Shaping a minibinder against ribosome-binding factor A

The binder covers a surface of ribosome-binding factor A, from Candidatus Marinimicrobia, that runs from a helix near the N-terminus, across exposed strands, to a helix near the C-terminus. Hydrophobic patches there lie among charged side chains.

Target sequence: MQQNKRQRQIASEIKHKLGEYFIREGKTLTGDSLVSVARVEMSPDLQYANIYISIYPDTDEGEGIFEKIRENIKQIRMFVARNIRLRLAPEIRIFKDESMEYADRINKILRDLGE

The starting design is a helical minibinder of 90 residues: QRKKLIKALKKILKKTFIEAIKKEEEEDDEEIEEILSKILKKFEKIFKKPKSIKELKRAGLEFFHFVFKSILDEDQLEKFLKEVKKVLKQ

Predicted starting complex, target first:
């Protein structure tokens, strides 16, 4: 389903704000790993947000961090409600980003460097 | 040298992060510095682990892609990664 302009604007705002949130919540929630928001998908009525997260480095400890983030979904929804300019906060769903696009991009750069 | 490379990567990280956050979020300097401080702590921990220059270059690209993917749009990210590539060439 293609997202309209309003959906894209809200998705981008959530992506940026949650990205900062995961940095600020630091060691308690993310340990020594870095957590980023890879993409956000809004429903057309803006009632749902599917949030895809990545954890770096990609290790077995990252699986534990992913589950910890999902256990804290209420805190994350409260943060979104406070920081995103919507009349009603969306329901949120947290998924792991399984995309390998970053790896392909990085491998290409390293090949160009003779690595 | 490993030390020179890490210093250059840290410099470009700080510059890019400050510029991106000020444009997008209009946050004050104190909030920007708080977030940057936490990113730099993670940078230092991650960059202690690589044993070779090749491993350091990969770690740097992965870290920067990961940090800036949520902050920069695709055109900005591609441009930034080209700058990182230039730093890694030396």
């Amino acid at each position: 389903m293609q997202q309209n302009k309003r959906q894209r604007q809200i998705a981008s705002e959530i992506k940026h704000k949650l990205g900062e949130y995961f940095i600020r919540e630091g060691k308690t929630l993310t340990g020594d790993s870095l957590v980023s928001v890879a993409r956000v998908e809004m429903s057309p009525d803006l009632q749902y947000a599917n949030i895809y997260i990545s954890i770096y480095p990609d290790t077995d400890e990252g699986e534990g961090i992913f589950e910890k983030i999902r256990e804290n979904i209420k805190q994350i929804r409260m943060f979104v409600a406070r920081n995103i300019r919507l009349r009603l906060a969306p329901e949120i769903r947290i998924f792991k980003d399984e995309s390998m696009e970053y790896a392909d991009r990085i491998n290409k750069i390293l090949r160009d460097l003779g690595e | 040298q490993r030390k020179k490379l890490i210093k250059a990567l840290k410099k470009i990280l700080k510059k890019t992060f400050i510029e991106a956050i000020k444009k997008e979020e209009e946050e004050d300097d104190e909030e920007i510095e708080e977030i940057l401080s936490k990113i730099l702590k993670k940078f230092e921990k991650i960059f202690k682990k690589p044993k070779s220059i090749k491993e350091l270059k990969r770690a740097g690209l992965e870290f920067f892609h990961f940090v800036f993917k949520s902050i920069l749009d695709e055109d900005q990210l591609e441009k930034f990664l080209k700058e990182v590539k230039k730093v890694l060439k030396q």

All structures and outcomes here are computed, not measured. Each mutant is compared with the parent, the best design so far, and its changes carry forward only if it becomes the new parent.

What does H65F/K85R do in the binder's third and fourth helices? The mutant scores level with the parent. F65 reaches beyond target Y102 to R105, I106 and I109, while R85 loses lysine's salt bridge with target D112 and its contact with L113. Gain and loss may cancel.

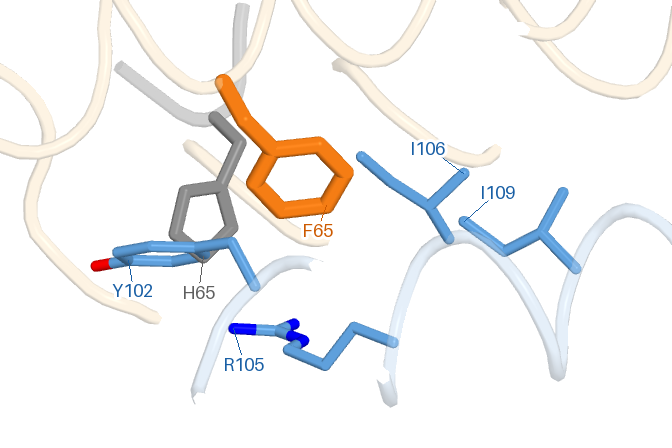
H65F beside target Y102, R105, I106 and I109, with the old side chain gray, the new one orange and target residues blue. Only one of the repeated predictions is pictured each time, with dashes for its possible hydrogen bonds; the text follows the consensus of the predictions, so the two can differ.

What comes of K69Q/E78D, in the same helices? It is predicted to bind far more tightly and becomes the parent. Q69 keeps a backbone hydrogen bond to target K15, adds hydrogen bonds to S36 and S54, and lies along the strand from S36 to A38. D78 forms a salt bridge with target R105, where glutamate had no steady partner. Either change, or both, could account for the gain.

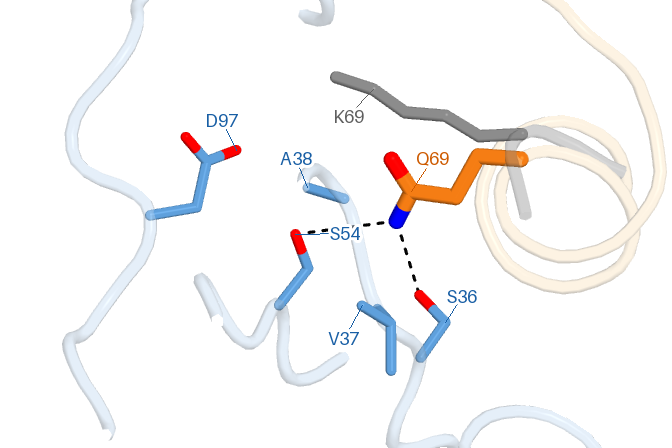
K69Q with target S36, V37, A38, S54 and D97.

How does K42D fare in the second helix? The modelled interface deteriorates. Lysine hydrogen-bonds to target T30 and the backbone of G31 and S33, whereas aspartate makes no lasting contact, and binder K45 also loses its salt bridge with target D32. This target loop probably suits a long, positive hydrogen-bond donor.

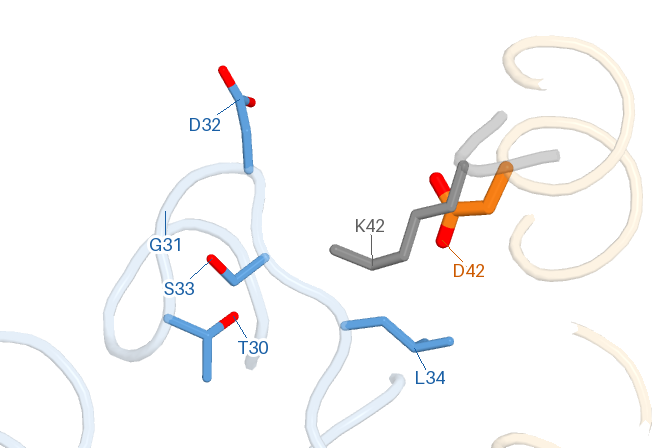
K42D beside target residues T30 through L34.

And I35S/K89N, in the second and fourth helices? Predicted binding is essentially unchanged. S35 trades isoleucine's packing against target E20, I23 and R24 for a hydrogen bond to R24, and N89 still touches target L113. Both sites appear to tolerate smaller polar residues.

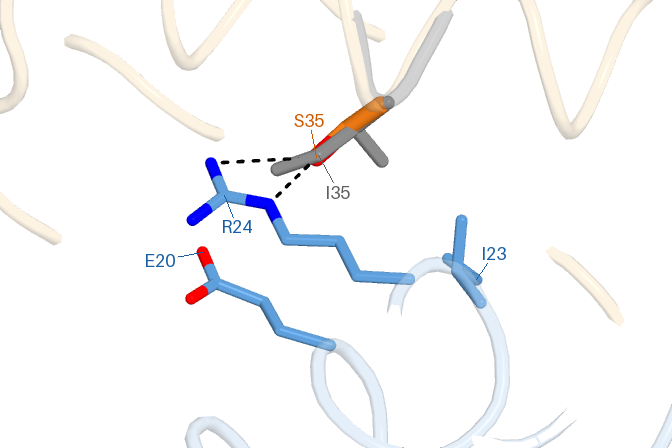
I35S with target E20, I23 and R24.

Does E24D, in the first helix, make a difference? It scores about the same as the parent. The shorter acid no longer rests against target H16, which suggests that this contact contributes little.

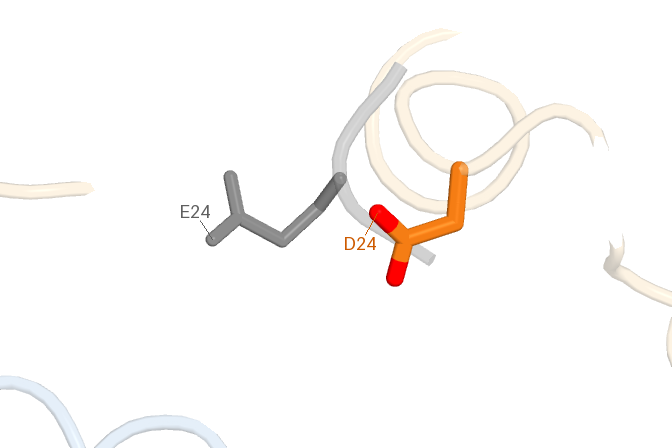
E24D, with the old binder laid onto the new pose and no target residue near enough to draw.

What happens with Q69R/E74D, in the third and fourth helices? This mutant is a poorer predicted binder. R69 keeps the hydrogen bonds to target S36 and S54 and adds a salt bridge with D97, but loses the packing against S36 and V37. D74 escapes the like charge of target E101 and only grazes R105. Glutamine may fit the strand more snugly than lysine or arginine, though the effect of E74D cannot be separated out.

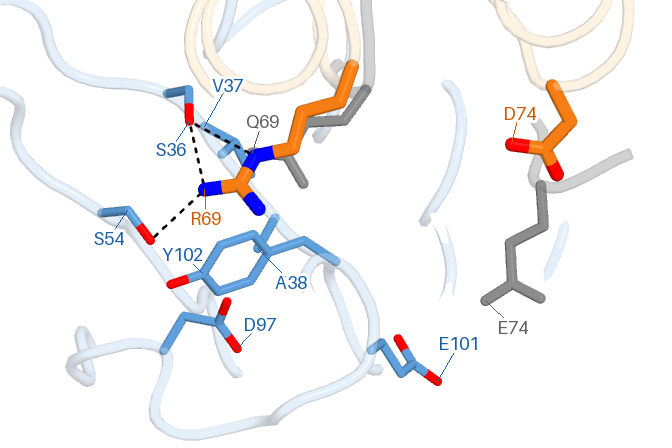
Q69R/E74D with target residues including S36, V37, S54, D97 and E101.

What about E27D/L72D, both in binder loops? It scores far below the parent. In the parent, E27 sits near the like charge of target E20, and L72 just brushes target K15. The mutant cannot be placed reliably on the target, so contacts do not reveal which change is responsible, or why.

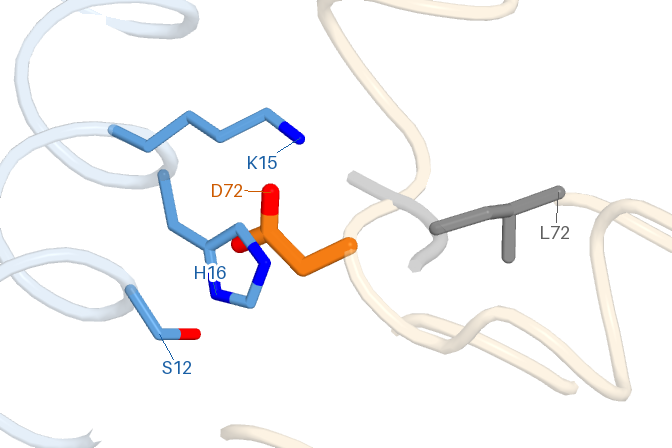
L72D laid onto the parent's pose, with target S12, K15 and H16.

How does the third helix take I71F? The modelled interface improves, and this mutant becomes the parent. Isoleucine offers only a backbone hydrogen bond to target H16, while phenylalanine lies against H16, G19, E20 and I23. Target G19 has no side chain, which plausibly leaves a hollow on the helix for the ring to fill.

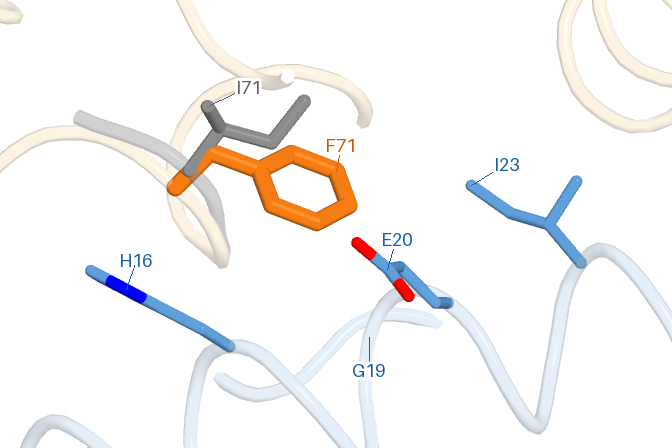
I71F with target H16, G19, E20 and I23.

Does V67A, one turn earlier, matter? The mutant scores on a par with the parent. Alanine loses most of valine's contact with target L34, but binder F63 and F66 also cover that leucine and may suffice.

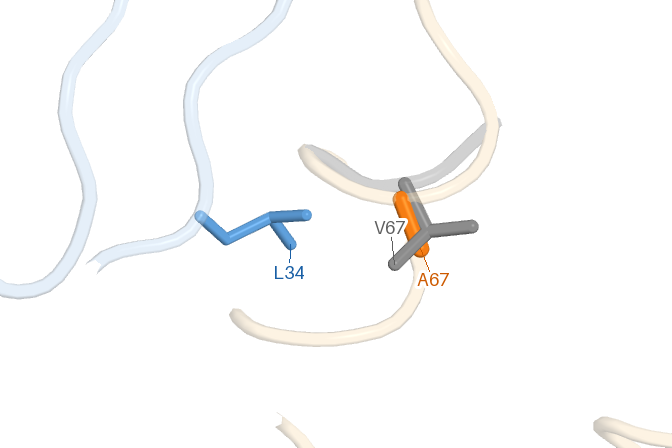
V67A beside target L34.

What does K57R do earlier in the third helix? Predicted binding holds steady. Arginine loses lysine's packing against target E115 but preserves the salt bridge, so either positive side chain seems to serve.

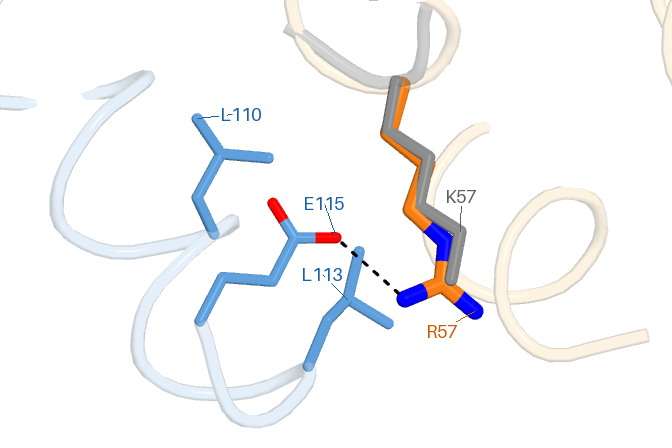
K57R with target L110, L113 and E115.

What follows from E27R, a charge reversal in the loop after the first helix? The mutant is predicted to bind better and becomes the parent. Glutamate pairs with target K17 but sits near the negative E20. Arginine pairs with E20 instead, and binder E31 gains a salt bridge with target R24. The new pairs seem to outweigh the like charges that remain, binder R27 near target R24 and binder E31 near target E20.

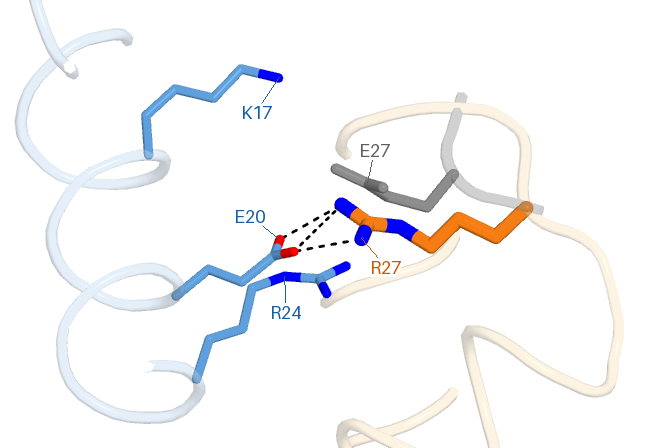
E27R with target K17, E20 and R24.

How does I21Q fare in the first helix? It is predicted to bind far more weakly. Isoleucine only skims target E20 and glutamine has no steady contact, too small a difference to explain the drop. The binder also adopts a different pose, so I21 may help hold its helices in the shape that fits.

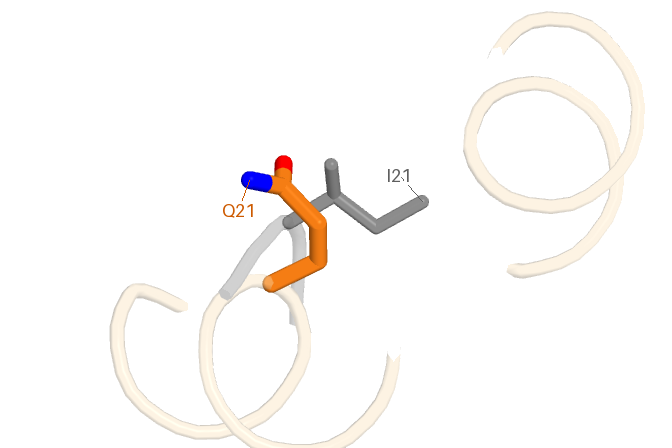
I21Q, with the old binder overlaid on the new pose and no target residue within drawing range.

What of I35M, in the second helix? The modelled interface is neither better nor worse. Isoleucine touches only target R24 in this parent, and methionine adds E20 and I23. As the serine mutant also suggests, the extent of packing here seems to matter little.

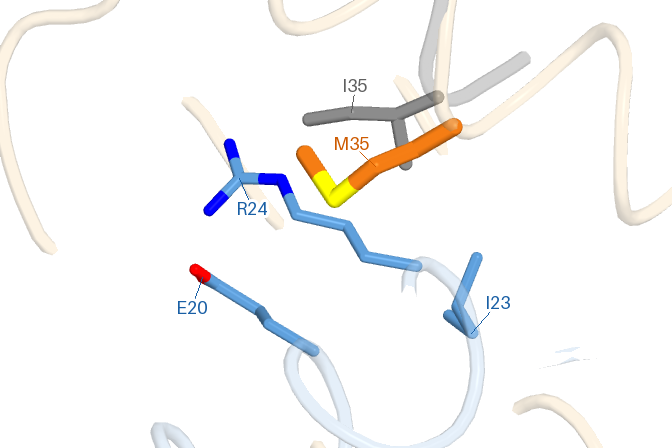
I35M beside target E20, I23 and R24.

And I46A, further along that helix? It scores much like the parent. Alanine gives up the contacts with target Y56 and P57, which appear dispensable, perhaps because binder E62 and F66 still engage Y56.

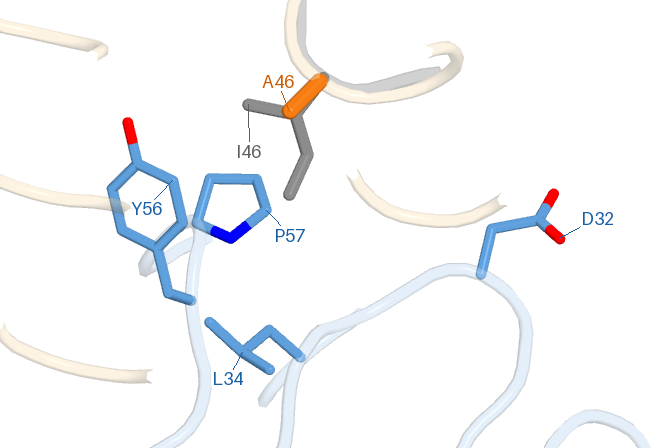
I46A with target D32, L34, Y56 and P57.

What is the effect of L61F/K85V, in the third and fourth helices? The modelled interface deteriorates sharply. F61 still touches target I106 and I109 but loses L110. V85 keeps target I109 but loses L113 and the salt bridge with D112. Both changes reduce contact with the target's C-terminal helix, and neither can be blamed alone.

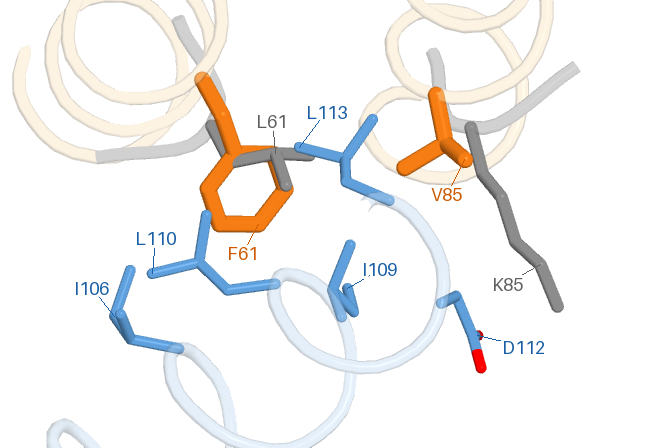
L61F/K85V with target I106, I109, L110, D112 and L113.

What does L61I do alone? The mutant is predicted to bind worse. Like phenylalanine, isoleucine reaches target I106 and I109 but misses L110, and binder K57 loses its salt bridge with target E115, although binder K54 gains one. Leucine branches further from the backbone than isoleucine, so shape probably matters here as well as hydrophobicity.

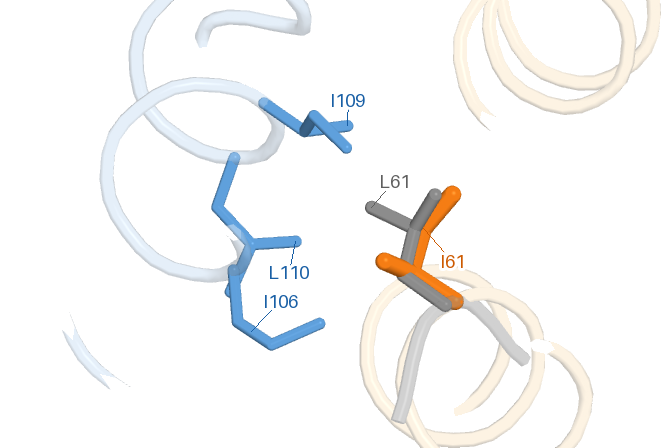
L61I with target I106, I109 and L110.

The best design overall carries E27R/K69Q/I71F/E78D and scores far above the start, with a confidently modelled interface: QRKKLIKALKKILKKTFIEAIKKEEERDDEEIEEILSKILKKFEKIFKKPKSIKELKRAGLEFFHFVFQSFLDEDQLDKFLKEVKKVLKQ

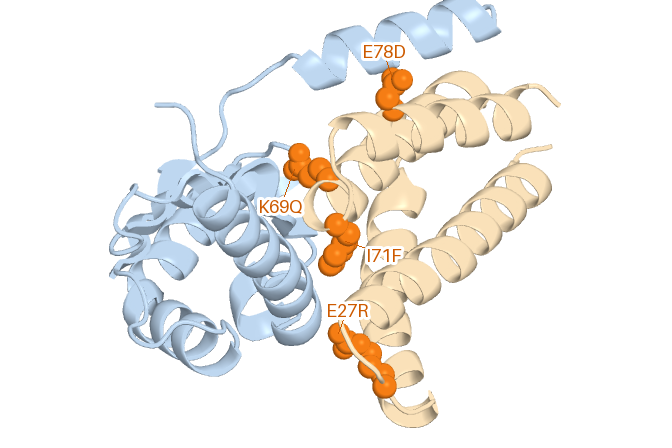
The final complex, with the target pale blue, the binder pale orange and the side chains changed by E27R/K69Q/I71F/E78D as orange spheres.

So what does this target want from a binder? The predictions favor an interface carried largely by the binder's third helix. They favor leucine at 61 against target I106, I109 and L110, and an aromatic ring at 71 over target G19. Glutamine at 69, hydrogen-bonded to target S36 and S54, is favored jointly with aspartate at 78, paired with target R105. Outside those helices, they favor lysine at 42 for the target's loop around G31, and arginine at 27 facing target E20.

Binder positions 24, 35, 46, 57, 67 and 89 tolerate the substitutions tried, and extra contacts do not always improve predicted binding. The predictions argue against aspartate at 42, isoleucine at 61 and glutamine in place of the hydrophobic I21. They also disfavor Q69R/E74D, E27D/L72D and L61F/K85V, each judged only as a pair.